The target is a Sphingomonas protein containing a ribosomal RNA adenine methylase transferase N-terminal domain. Its binding site spans helices, loops and strands, mixing nonpolar patches with charged side chains.

Target sequence: MSGPVNDWLNFVQRMARNPRAIGAISPASAALAETMAAQVDFSAPGRVLELGPGTGAVTKALIRRGMGTEKVVAIEADATFARLLRGRFPGLDVVEGDATDARRLERLGPFSAIISSLPLLNFPNHERVALVRELLRLVPPGAPFVQYSYGVKPPLPRSADLKVTLAARVWRNLPPARIWLFQTRGADALETERVWEKVG

The starting binder is a 120-residue nanobody: EVQLLESGGGEVQPGGSLRLSCAASGFTISDKWTSWYRQAPGKQREWVSVIGDFRGTYYAESVKGRFTISRDNAKNTLYLQMSSLRAEDTAVYYCAKLTFSMSGTFTYYWGQGTLVTVKP

With each chain numbered sequentially, the target's site includes helical residues from Ala102 to Glu106 and from Asn122 to Leu138, along with loop residues such as Thr100, Phe123 and Pro124. All structures and outcomes here are computed, and none has been checked by experiment. Each variant is compared with the parent, the best design so far.

First comes Y108F, and the predicted direction for binding is downward. The binder's Tyr108, in CDR3, only grazes target Pro124 and Glu127. Phenylalanine lacks just the hydroxyl, which suggests a polar role for that group, but the variant cannot be placed reliably enough to tell.

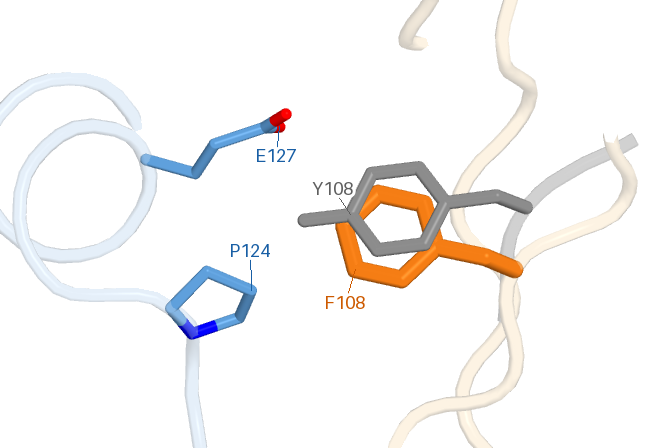
Y108F beside target Pro124 and Glu127, with the old side chain gray, the new one orange and target residues blue. Here and below, any dashes link polar atoms that lie close in one sampled model; the discussion ignores those that don't recur across predictions.

Owing to F106K, the modelled complex weakens greatly. Phe106 in CDR3 rests against target Pro124 and Glu127. Lysine could in principle pair with the glutamate, yet no dependable binding arrangement emerges. A flexible chain with a charged tip apparently cannot replace the ring's flat surface.

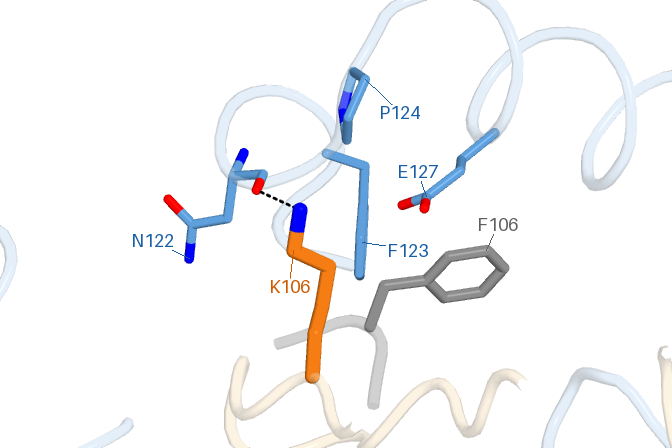
F106K with target Asn122, Phe123, Pro124 and Glu127.

Y58A is a large predicted loss for binding. In CDR2, Tyr58 lies along target Ala130, Arg133 and Glu134 and hydrogen-bonds to Glu134. Alanine has neither the ring nor the hydroxyl, which probably explains why the variant's position on the target becomes uncertain.

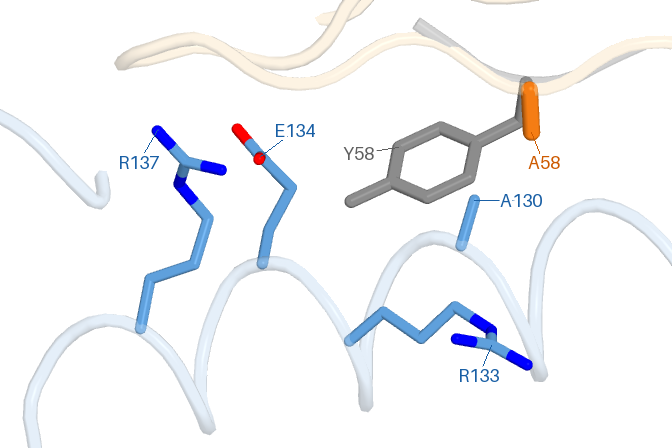
Y58A laid onto the parent's pose, with target Ala130, Arg133, Glu134 and Arg137.

Once F54D is introduced, the binder is expected to hold the target far more loosely. Phe54 in CDR2 covers target Ala102, Arg103 and Glu106. The variant has no trustworthy placement, but aspartate would plausibly give up nonpolar contact while bringing a negative charge near the target's glutamates.

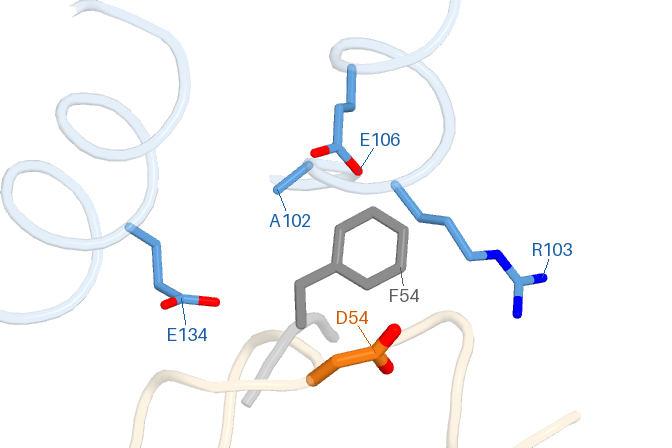
F54D laid onto the parent's pose, with target Ala102, Arg103, Glu106 and Glu134.

For S103W, predicted binding shows no clear movement either way. Ser103 in CDR3 brushes target Pro119, and the much larger tryptophan still only skims Pro119 and Asn122. New hydrogen bonds appear elsewhere without evident benefit. The starting design remains the parent.

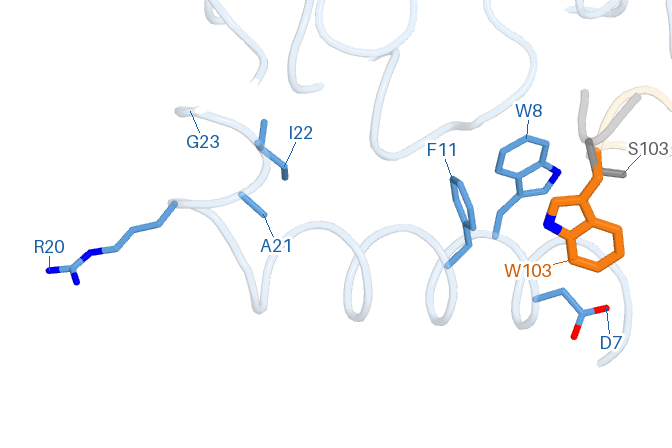
S103W with target residues including Trp8, Phe11, Arg20 and Ala21.

With F54L, the computed complex strengthens greatly. Leucine keeps the ring's contacts with target Ala102 and Glu106, gives up Arg103, and reaches Glu134 and Leu138. Its backbone hydrogen-bonds to target Glu134 and Arg137, while binder Arg55 and Tyr58 gain hydrogen bonds to Glu134. A branched side chain that stays nonpolar, unlike aspartate, seems to let CDR2 settle between the helices. This variant becomes the parent.

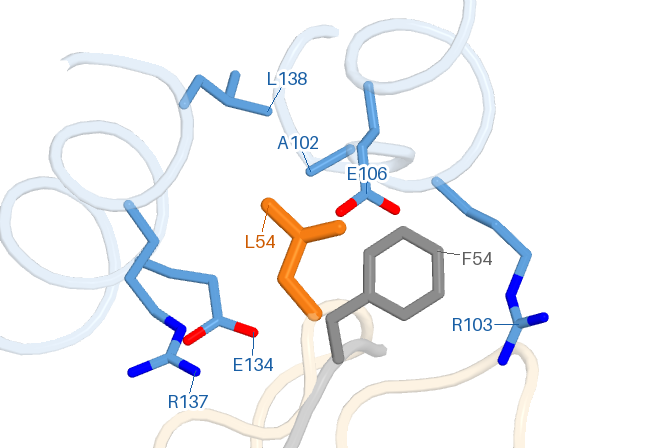
F54L with target Ala102, Arg103, Glu106, Glu134, Arg137 and Leu138.

F100I is a predicted loss for binding in this parent. The binder's Phe100, in CDR3, contacts target Thr100, Phe123 and Leu131, and its backbone hydrogen-bonds to Thr100. Isoleucine still meets Thr100 and Phe123 but loses Leu131 and the hydrogen bond, while binder Arg55 comes near the like charge of target Arg103. Any of these changes could contribute.

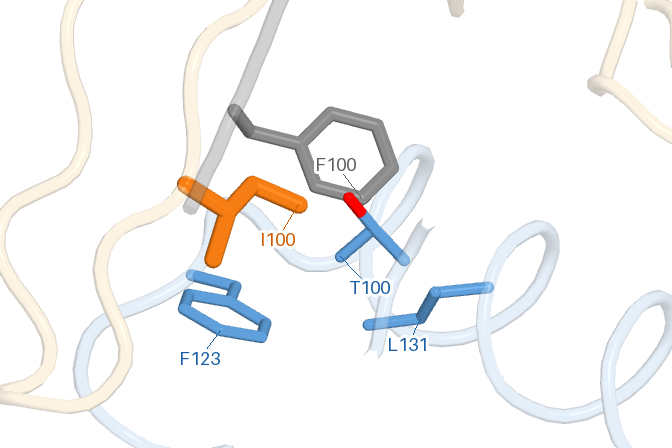
F100I with target Thr100, Phe123 and Leu131.

Once F100A is made, the binder is predicted to bind far more loosely. A methyl group cannot span target Thr100, Phe123 and Leu131 as the ring does, and the variant finds no convincing fit. The position appears to need substantial nonpolar bulk.

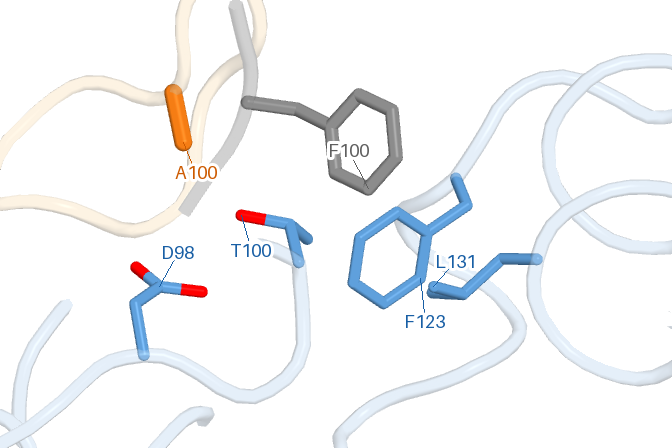
F100A laid onto the parent's pose, with target Asp98, Thr100, Phe123 and Leu131.

For F106R, the direction of predicted binding is upward. The binder's phenylalanine lies against target Phe123, Pro124 and Glu127. Arginine keeps the Pro124 contact and forms a salt bridge with Glu127, although binder Tyr37 loses its hydrogen bond to that glutamate. Arginine's longer reach and flat guanidinium group may combine packing and charge pairing in a way lysine, tried in an earlier parent, cannot. The parent now carries F54L/F106R.

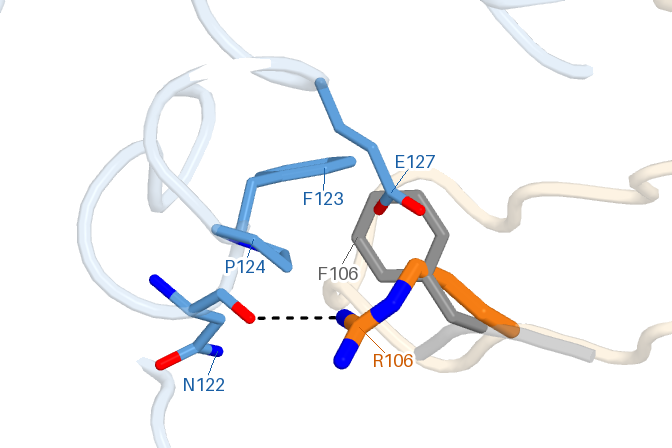
F106R with target Asn122, Phe123, Pro124 and Glu127.

Owing to R106P, the modelled complex weakens. Proline still touches target Pro124 but cannot form the salt bridge with Glu127. Hydrogen bonds from binder Trp33, Leu54 and Met102 also disappear, so the cost may reflect both the missing charge and a wider shift of the binder.

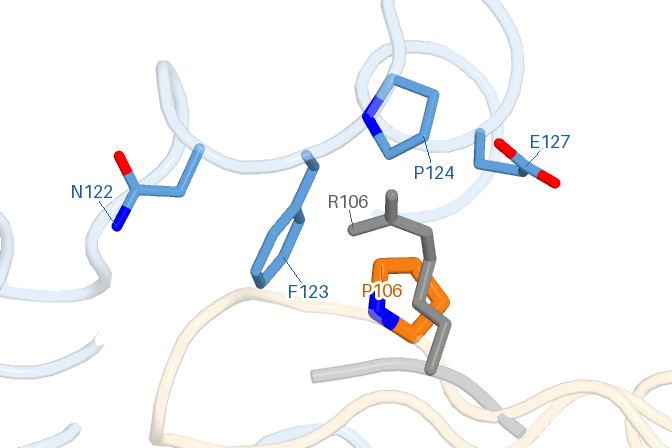
R106P with target Asn122, Phe123, Pro124 and Glu127.

F100I, now made in the F54L/F106R parent, is a predicted gain for binding. Isoleucine retains the contacts with target Thr100 and Phe123 and the backbone hydrogen bond to Thr100. It leaves target Glu127 but meets Ala99, adding a hydrogen bond between the two backbones. In CDR1, Ser30 gains a hydrogen bond to target Arg103 and Lys32 a salt bridge with target Asp101, though Trp33 loses a hydrogen bond.

The same mutation thus has opposite effects in parents that differ only at position 106, perhaps because arginine there lets CDR3 sit differently. F54L/F100I/F106R is carried forward.

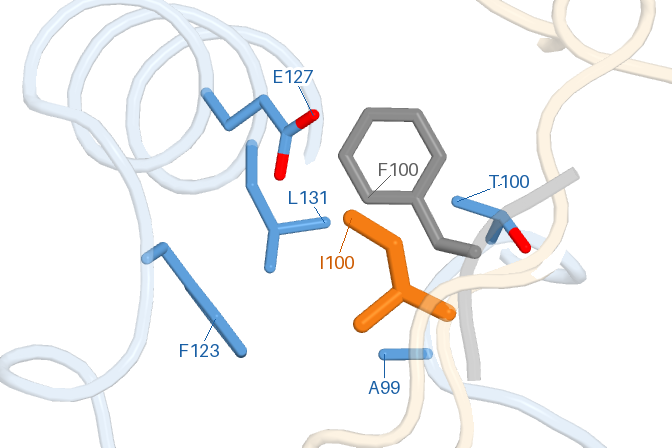
F100I with target Ala99, Thr100, Phe123, Glu127 and Leu131.

With G56S in place, the binder is expected to bind more loosely. Gly56 in CDR2 hydrogen-bonds through its backbone to target Glu134. Serine instead bonds through its side chain to Glu134 and Arg137, but packing is lost between binder Leu54 and target Glu106, and between binder Tyr58 and target Glu134. The new bonds apparently do not repay that disturbance.

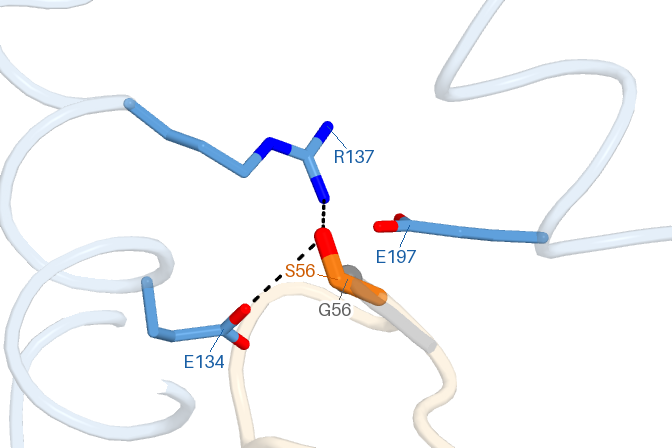
G56S with target Glu134, Arg137 and Glu197.

For G104S, predicted binding moves sharply downward. Gly104 in CDR3 scarcely meets target Pro119 and Phe123, whereas serine presses against Asn122 and Phe123. Meanwhile, binder Ile100 loses its packing and backbone bond with target Ala99, and binder Thr99 leaves target Asp98. Glycine may permit a loop shape on which those contacts depend.

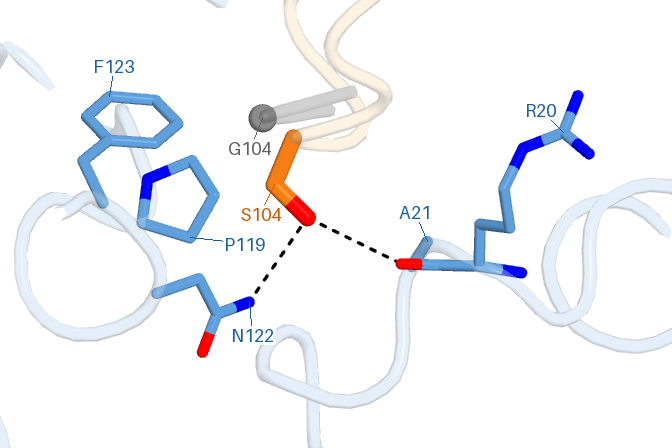
G104S with target Arg20, Ala21, Pro119, Asn122 and Phe123.

As a result of G52L, the computed complex weakens greatly. The binder's Gly52, in CDR2, makes only glancing contact with target Glu134. Leucine adds packing against Ala130 and Glu134, but binder Trp33 loses contact with target Glu134, and binder Leu54 with target Glu106. The added bulk probably displaces well-seated neighbours.

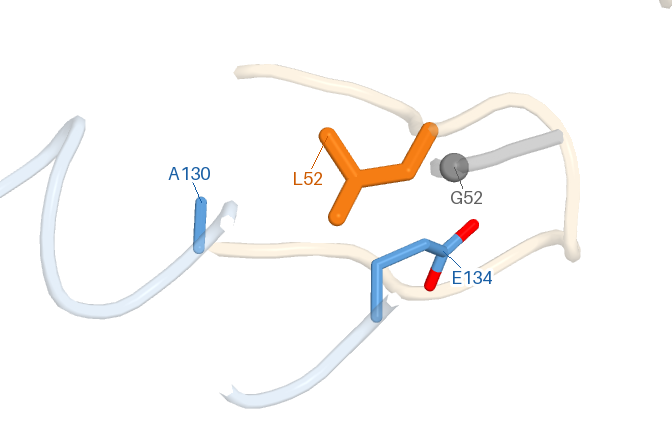
G52L with target Ala130 and Glu134.

R106Y is a large loss for predicted binding. The binder's arginine contacts target Phe123, Pro124 and Glu127, while tyrosine keeps only Pro124 and forfeits the salt bridge. Binder Tyr37 regains its hydrogen bond to target Glu127, but binder Arg55, Thr99 and Met102 lose contacts. A ring seems a poor substitute for arginine's combination of shape and charge.

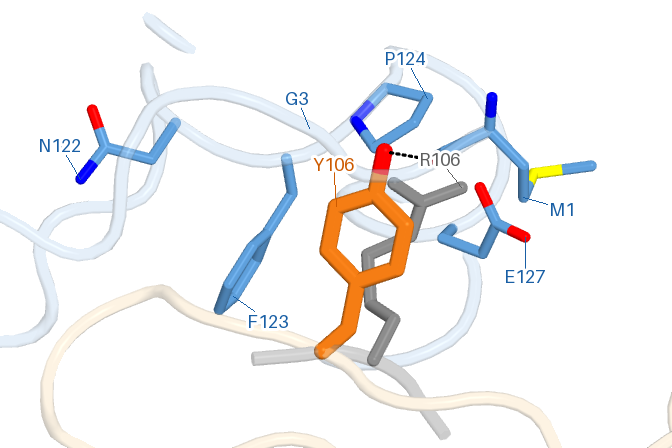
R106Y with target residues including Asn122, Phe123, Pro124 and Glu127.

Once G52R is introduced, the binder is predicted to hold the target far more loosely. Arginine might seem a natural partner for target Glu134, which the glycine just reaches, but no reliable complex results. Taken with the leucine variant, this suggests a shortage of room, whatever the charge.

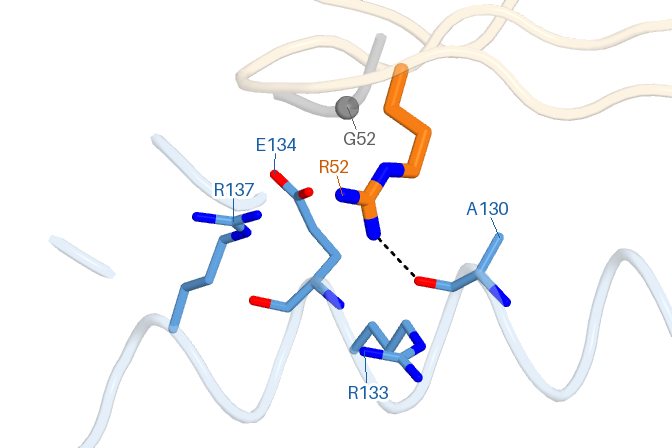
G52R with target Ala130, Arg133, Glu134 and Arg137.

The best design overall is F54L/F100I/F106R. It is predicted to bind far better than the start, and its interface is modelled with confidence.

Final sequence: EVQLLESGGGEVQPGGSLRLSCAASGFTISDKWTSWYRQAPGKQREWVSVIGDLRGTYYAESVKGRFTISRDNAKNTLYLQMSSLRAEDTAVYYCAKLTISMSGTRTYYWGQGTLVTVKP

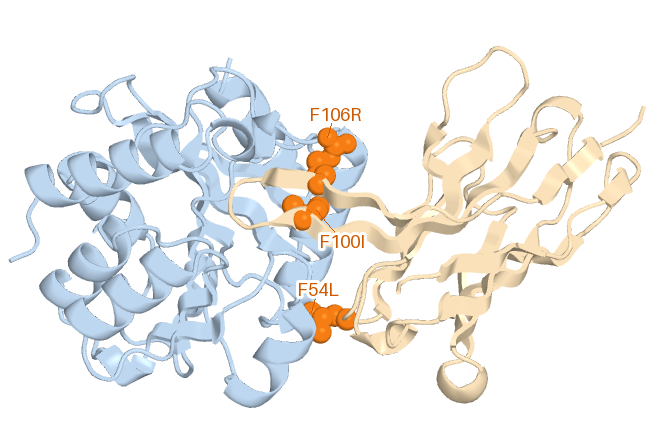
The whole final complex, with the target pale blue, the binder pale orange and side chains that differ from the start as orange spheres.

Against this target, the predictions favor a binder whose CDR2 fits closely against the helices. That calls for nonpolar, branched leucine at position 54, tyrosine at 58, and backbone hydrogen bonds to target Glu134 and Arg137. In CDR3, they favor arginine at 106 to pair with target Glu127 and, once that arginine is present, isoleucine at 100 against target Ala99, Thr100 and Phe123. Binder Tyr108 is best left with its hydroxyl, which reaches target Glu127 in the final model. Binder Trp33 and Met102 add broad packing, and Asp31 and Lys32 add salt bridges, though no variant tests them.

The predictions disfavor alanine at binder positions 58 and 100, aspartate at 54, and lysine, proline or tyrosine at 106, while extra bulk at 103 brings no clear benefit. They also favor keeping the binder's glycines at 52, 56 and 104, where a new side chain can gain local contacts at the expense of its neighbours' fit.